Sixteen Trials on a Nanobody Against a VOC Domain-Containing Protein

The target is a VOC domain-containing protein, and the binder is a nanobody.

Target sequence: MREYANQGKPVSEFKHVAPVFRVSDLDRSLSYYQSQLGFEVSFNHEGRYASVVRDGCHIHLKRASPPDRNQAAFEDEEHLDAYFEVHDAQDLASRLATAGATFSVPLRSQPYGKEFYVKDPDGYILGFVQSAVAQNT

Starting binder sequence: QVQLVESGGGLVQAGGSLRLSCAASRSISSLILMGWYRQAPGKQRELVADIFDKDDLYYADSVKGRFTIARDNAKNTAYLQMNSLKPEDTAVYYCNALDLQYDLTQLWGQGTQVTVSS

Predicted complex (target, then binder):
Amino acid sequence: MREYANQGKPVSEFKHVAPVFRVSDLDRSLSYYQSQLGFEVSFNHEGRYASVVRDGCHIHLKRASPPDRNQAAFEDEEHLDAYFEVHDAQDLASRLATAGATFSVPLRSQPYGKEFYVKDPDGYILGFVQSAVAQNT
Amino acid sequence: QVQLVESGGGLVQAGGSLRLSCAASRSISSLILMGWYRQAPGKQRELVADIFDKDDLYYADSVKGRFTIARDNAKNTAYLQMNSLKPEDTAVYYCNALDLQYDLTQLWGQGTQVTVSS
Repeated sequence: MREYANQGKPVSEFKHVAPVFRVSDLDRSLSYYQSQLGFEVSFNHEGRYASVVRDGCHIHLKRASPPDRNQAAFEDEEHLDAYFEVHDAQDLASRLATAGATFSVPLRSQPYGKEFYVKDPDGYILGFVQSAVAQNT
Repeated sequence: QVQLVESGGGLVQAGGSLRLSCAASRSISSLILMGWYRQAPGKQRELVADIFDKDDLYYADSVKGRFTIARDNAKNTAYLQMNSLKPEDTAVYYCNALDLQYDLTQLWGQGTQVTVSS
């Protein structure tokens, strides 16, 4: 890793992070992420590998057999494949529900904030959380 | 930028074999997906096979069991071994890759002709 000091700009070593999901039907996944989850397609490599983005948050989708996973156990333990911090979980949950997204955990309040989980067509679970602000006295 | 050059095409009798090669102009470790497409006259280009690594491969149904894709990073080359060739395999074969180093840039070779005679 090269050091970026002395260039007159803030040092940044990371540009982005993107989970890479193995999906069985890339066209179906792209349609879902666009229409139900409000992402934009930033590129599509010949229907084999694609990237979707929303507000600088990236997910890569790879057309391949999904990993063998115990979906029921993952949903029961509330496993997350990706986690998004958002400004307004209630408003977002309402808009995603209207758009037809599939929820695995409906909007709820927790000590750390408001949250909900949605599933994609291959069963990947995306969590959305509006963090609680620490209470000042 | 990485350049892709195909070789190994030619004329072969039905039932024969050919080995296509795709040489990259520099290390192929940044090419996260390499593959082969083919286009016969009057037909749309179709994906034949691609490879991320030895455990993450794809083959079109029409070539499963007859074609094998592999990468050799030491030689900066991807290979398509084509066995039990049929006249319907006749096409121009194109190497294709996705280069991570340049923000997921797509790369195409110039193509190599494969002709399978009956």

No one has measured the binding effects described here; they were computed, as were the structures. Whether any of these designs really binds is unknown. Residues are numbered sequentially along each chain as shown.

1. The starting binder carries Asp56 in CDR2. The model cannot place this binder on the target with confidence, so no contacts can be assigned to the aspartate. Verdict on Asp56Tyr, by prediction? Neutral. The tyrosine variant has no trustworthy pose either, so the contacts cannot explain the result. The starting design remains the current lead.

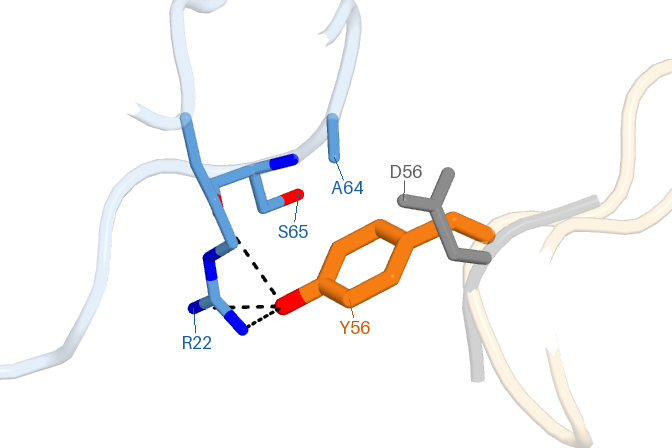
Asp56Tyr near target Arg22, Ala64 and Ser65, with the old binder laid onto the new pose; old side chain gray, new one orange, target residues blue. Throughout, dashed lines are the polar contacts of just the one model drawn; only those that persist from model to model count as bonds in the text.

2. Now take two CDR2 mutations together, Lys54Asp and Asp56Tyr, again on the starting binder, where neither old residue has a dependable contact. Is it true, as a colleague thinks, that this double variant is predicted to bind the target more poorly than the current lead? No, it is predicted to bind more strongly, and it becomes the current lead. Asp54 now forms salt bridges with target Arg22 and Lys62, while Tyr56 packs against Ala64 and hydrogen-bonds to Ser65, both side chain and backbone. Since Asp56Tyr alone changed little, Lys54Asp seems to matter here, plausibly because it puts a negative charge beside two positive ones. Lys54Asp was not tried alone.

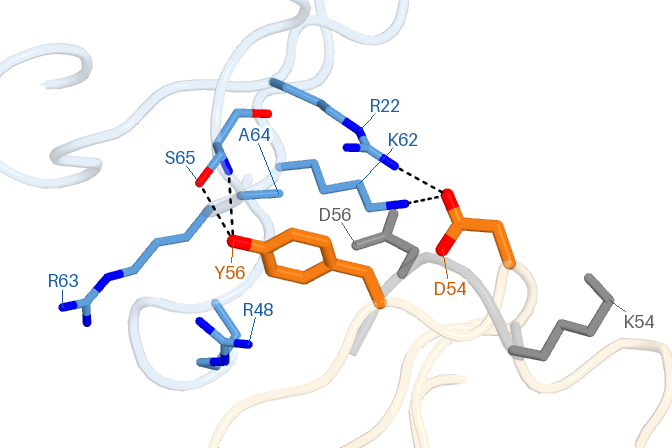
Lys54Asp and Asp56Tyr, with target Arg22, Arg48, Lys62, Arg63, Ala64 and Ser65.

3. Phe52, also in CDR2, lies against target Lys62. Hypothetically, would Phe52Leu be predicted to make this binder worse at binding the target or better? Worse, by a wide margin. The leucine variant loses its confident pose altogether, so no replacement contacts can be read. Leucine is smaller than phenylalanine and has no aromatic ring, which probably makes it a poorer partner for the lysine. The current lead is unchanged.

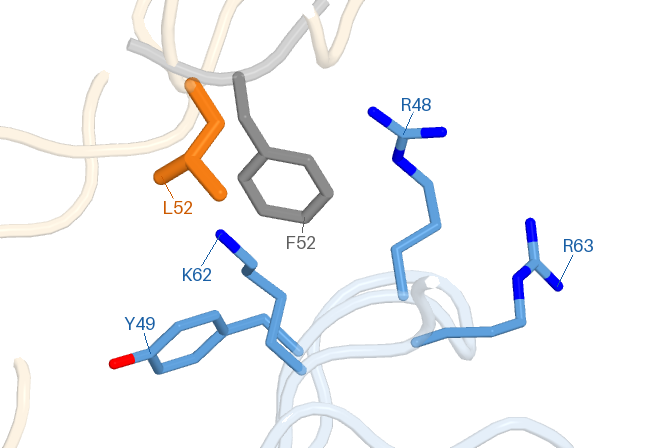
Phe52Leu, with target Arg48, Tyr49, Lys62 and Arg63.

4. Asp54 holds its salt bridges to target Arg22 and Lys62. The mutation Asp54Glu keeps the negative charge and lengthens the side chain by one carbon. Describe its predicted binding consequence. Decline, and a large one. The model no longer finds a confident pose. Because the charge is the same, the likely culprit is the extra length, which this spot may not accommodate. Asp54 stays in the current lead.

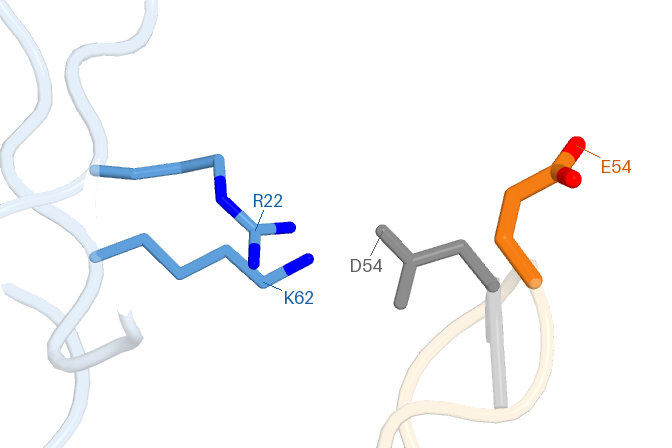
Asp54Glu, with target Arg22 and Lys62.

5. Two mutations arrive together: Asp50Ser in CDR2 and Leu104Met in CDR3. Asp50 forms a salt bridge with target Arg48, and Leu104 packs against Phe43 and Tyr49. With both changed, is predicted binding tightened or loosened? Loosened, by the look of it, and severely. No confident pose survives. Serine cannot supply the charge that pairs with Arg48, which may be part of the trouble, but the trial cannot divide the blame between the two positions. The current lead stands.

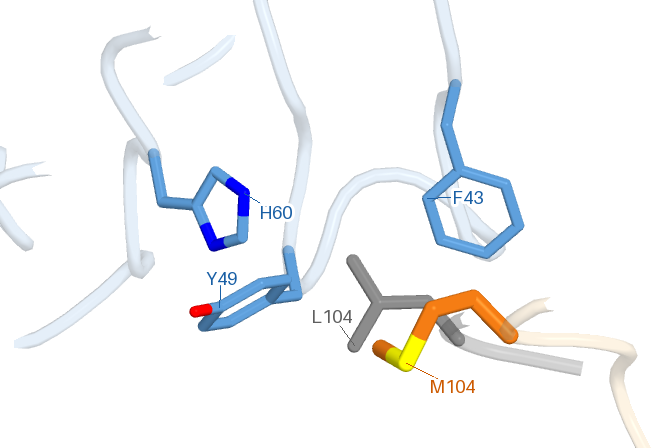
Leu104Met, laid onto the earlier design's pose, with target Phe43, Tyr49 and His60.

6. Gln106, in CDR3, packs against target His45 and hydrogen-bonds to it. Verdict on Gln106His, by prediction? Beneficial. His106 keeps both interactions with His45 and adds packing against Phe43, perhaps because its aromatic ring suits these two ringed neighbors. Elsewhere, Phe52 picks up a contact with Arg48, while Leu104 gives up its contact with Tyr49. The histidine variant becomes the current lead.

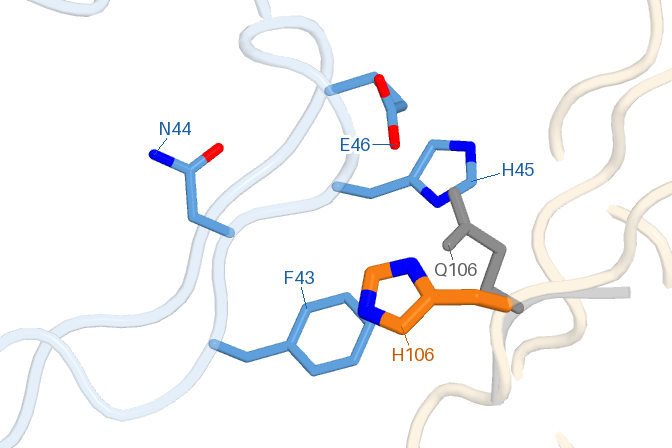
Gln106His, with target Phe43, Asn44, His45 and Glu46.

7. Two CDR3 mutations are paired next, Asn96Tyr and Leu104Tyr. Asn96 hydrogen-bonds to target His45, and Leu104 packs against Phe43. Is it true, as a colleague thinks, that this variant is predicted to bind more poorly than the current lead? Yes, the colleague is right, and the drop is large. Tyr96 still packs against His45 but without the hydrogen bond, Tyr104 still meets Phe43, and Leu100 gains Tyr49. The lost hydrogen bond may contribute, as may the bulk of two tyrosines; the pair cannot be separated. The current lead is kept.

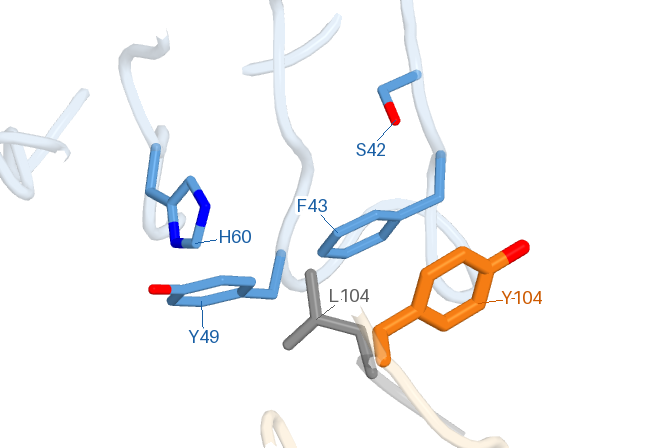
Leu104Tyr, with target Ser42, Phe43, Tyr49 and His60.

8. His106 now packs against target Phe43 and His45 and hydrogen-bonds to His45. Hypothetically, would His106Arg be predicted to make this binder worse or better? Much worse. The arginine variant has no confident pose, so its contacts are unknown. Arginine is longer than histidine and carries a full positive charge, and either feature could be unwelcome here. His106 remains in the current lead.

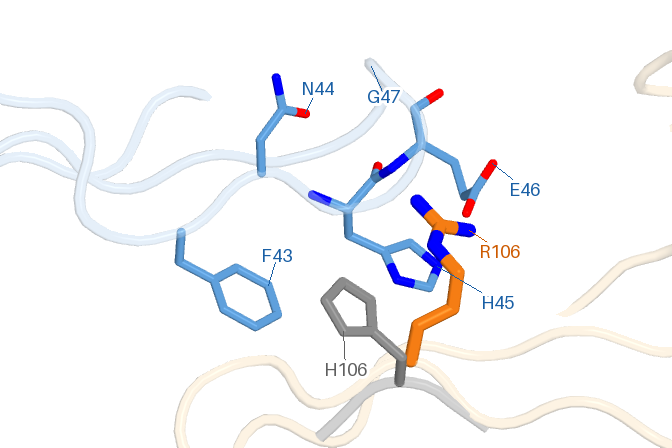
His106Arg, laid onto the earlier design's pose, with target Phe43, Asn44, His45, Glu46 and Gly47.

9. Consider Tyr56Asp together with Asp99Arg in CDR3. Tyr56 packs against target Ala64 and Ser65 and hydrogen-bonds to Ser65; Asp99 has no steady contact with the target. Describe the predicted consequence. Decline, again a steep one. Asp56 forms a salt bridge with Arg48, and Arg99 still touches nothing steadily. Leu33 and Leu47 leave Arg48 for His45 and Glu46 respectively, Tyr37 gains a hydrogen bond to Glu46, and Asn96 loses its own to His45. The new salt bridge apparently does not repay what is lost, though Asp99Arg may share the blame. The current lead is unchanged.

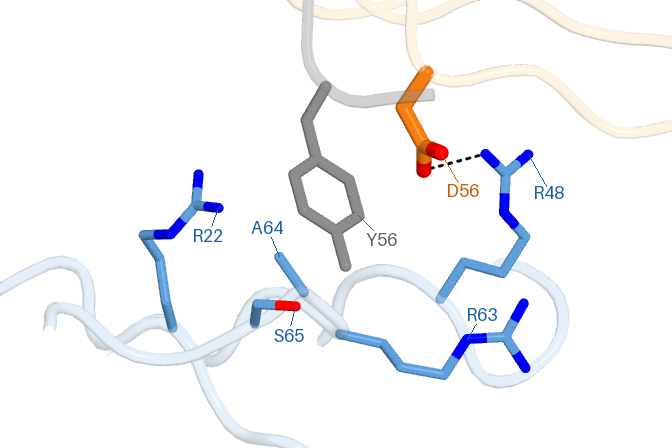
Tyr56Asp, with target Arg22, Arg48, Arg63, Ala64 and Ser65.

10. Tyr56 is tested again, alone, with the same packing and hydrogen bonds to lose. With Tyr56Glu, is predicted binding tightened or loosened? Loosened, by the look of it, and greatly. Glu56 makes a salt bridge with target Arg22 and still packs against Ala64, but the hydrogen bonds to Ser65 are gone. Leu33 moves from Arg48 to His45, Leu47 also leaves Arg48, and Leu104 gains Tyr49. A charge partner seems a poor trade for tyrosine's mix of aromatic ring and hydroxyl. The current lead holds.

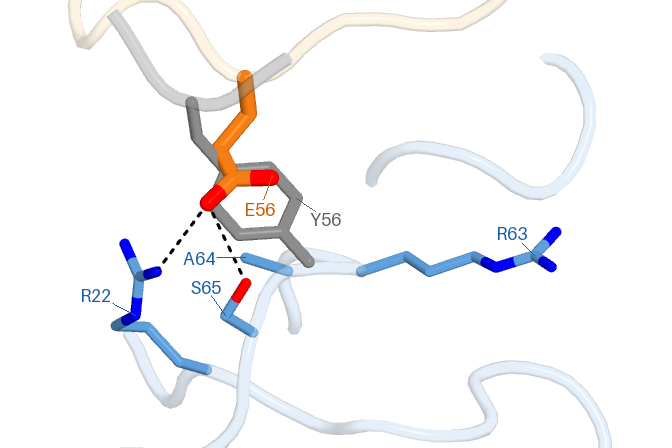
Tyr56Glu, with target Arg22, Arg63, Ala64 and Ser65.

11. Next come Tyr56Leu and Leu98Met. Tyr56 has its usual contacts with target Ala64 and Ser65, and Leu98, in CDR3, packs against Phe43, His45 and Tyr49. Verdict on the pair, by prediction? Detrimental, strongly so. Met98 retains all three of leucine's contacts, while Leu56 packs against Arg22 and Lys62 instead, and Asp54 loses its salt bridge to Arg22. Leucine has no hydroxyl with which to hydrogen-bond to Ser65, a likely part of the loss, although the methionine cannot be cleared. The current lead stays.

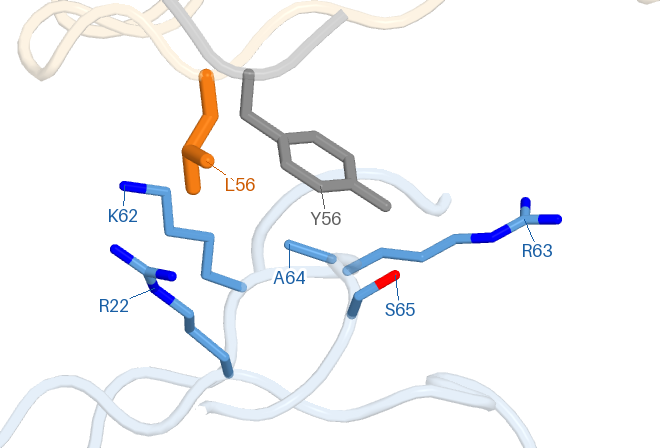
Tyr56Leu, with target Arg22, Lys62, Arg63, Ala64 and Ser65.

12. Leu104 packs against target Phe43. Is it true, as a colleague thinks, that Leu104Val is predicted to bind more poorly than the current lead? No, it is predicted to bind more strongly. Val104 keeps the contact with Phe43, and Leu100 now reaches Phe43 as well, while Phe52 drops its contact with Arg48. Valine is smaller, which may leave room for Leu100 to join in. This variant becomes the current lead.

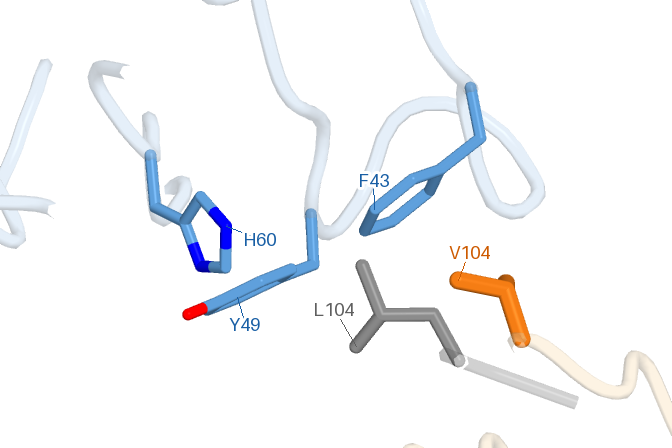
Leu104Val, with target Phe43, Tyr49 and His60.

13. In this lead, Tyr56 packs against target Ala64 and keeps its hydrogen bonds to Ser65. Hypothetically, would Tyr56Arg be predicted to make the binder worse or better? Far worse. No confident pose remains. A positive charge placed near Arg22 and Lys62 would probably be repelled. Tyr56 is retained in the current lead.

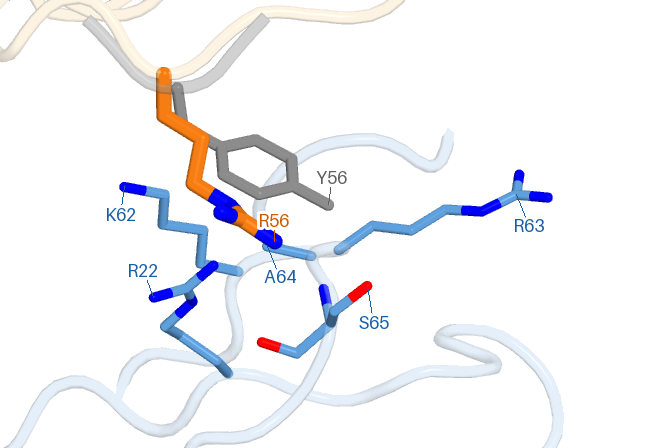
Tyr56Arg, laid onto the earlier design's pose, with target Arg22, Lys62, Arg63, Ala64 and Ser65.

14. Leu33, in CDR1, packs against target Arg48. Describe the predicted binding consequence of Leu33Val. Decline, and a marked one. The confident pose disappears. Valine is one carbon shorter, so it may not fill the space beside the arginine as leucine does. The current lead is unaltered.

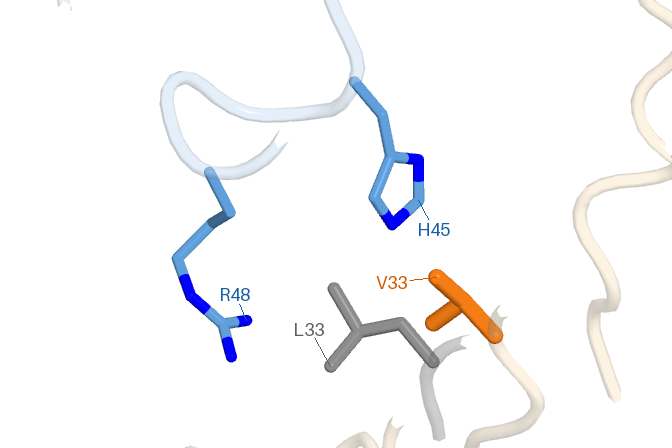
Leu33Val, with target His45 and Arg48.

15. Two CDR3 mutations are combined, Leu98Val and His106Tyr. Leu98 packs against target His45 and Tyr49; His106 packs against His45 and hydrogen-bonds to it. Is predicted binding tightened or loosened? Loosened, by the look of it, and heavily. With no confident pose, the contacts cannot say which change does the harm. One substitution shrinks a side chain and the other enlarges one, so either might spoil the fit. The current lead remains.

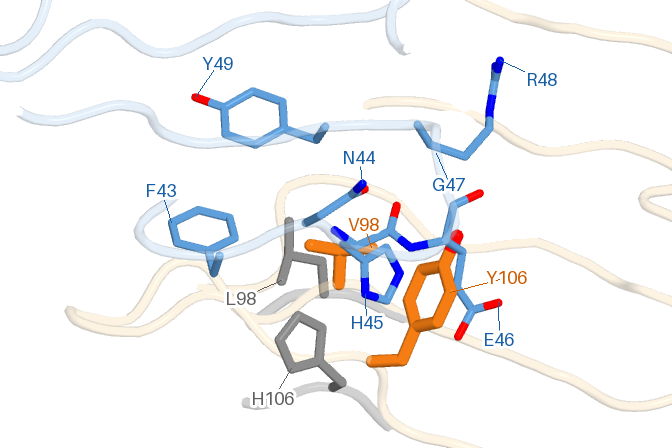
Leu98Val and His106Tyr, laid onto the earlier design's pose, with target Phe43, Asn44, His45, Glu46, Gly47, Arg48 and Tyr49.

16. Finally, Ile32Leu in CDR1 joins His106Arg. Ile32 packs against target Tyr49, and His106 has the same two interactions with His45. Verdict on the pair, by prediction? Detrimental, by a large margin. Leu32 still packs against Tyr49, and Arg106 keeps a hydrogen bond to His45 but not the packing. Leu33 shifts from Arg48 to His45, Leu47 leaves Arg48, and the salt bridge between binder Arg45 and target Glu46 is lost, despite new hydrogen bonds from Tyr37 to Glu46 and Asp50 to His45. His106Arg also failed alone in an earlier lead, so it is the likelier cause; the effect of Ile32Leu is unresolved.

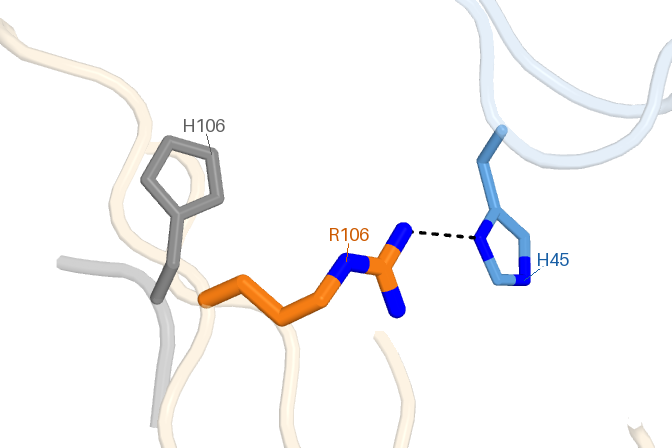
His106Arg, with the old binder laid onto the new pose, beside target His45.

The best design overall is therefore the lead from trial 12, carrying Lys54Asp, Asp56Tyr, Leu104Val and Gln106His. It is predicted to bind far better than the starting binder, with moderate confidence in its modelled interface.

Final binder sequence: QVQLVESGGGLVQAGGSLRLSCAASRSISSLILMGWYRQAPGKQRELVADIFDDDYLYYADSVKGRFTIARDNAKNTAYLQMNSLKPEDTAVYYCNALDLQYDVTHLWGQGTQVTVSS

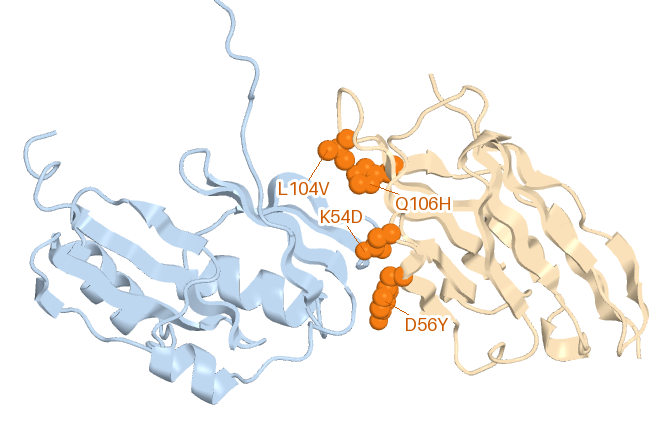
The whole final complex, target pale blue and binder pale orange, with side chains that differ from the start as orange spheres.

What does this target want from a binder? The predictions favor short, negatively charged side chains facing its basic residues: Asp54 toward Lys62, where glutamate fails, and probably Asp50 toward Arg48, tested only alongside another change. They favor tyrosine at 56, able both to pack against Ala64 and to hydrogen-bond to Ser65; glutamate and arginine fail there alone, and aspartate and leucine fail in company. Phe52 should stay aromatic beside Lys62, and Leu33 should keep its full length beside Arg48.

Around Phe43, His45 and Tyr49, the predictions favor a compact valine at 104, histidine at 106 and, less certainly, leucine at 98 and asparagine at 96. Larger residues at 104 fared badly, but only in pairs. Arginine at 106 is best avoided, and tyrosine there is doubtful. The broader caution is that a new salt bridge or a preserved contact does not guarantee a better prediction: several variants had one and still fell far behind.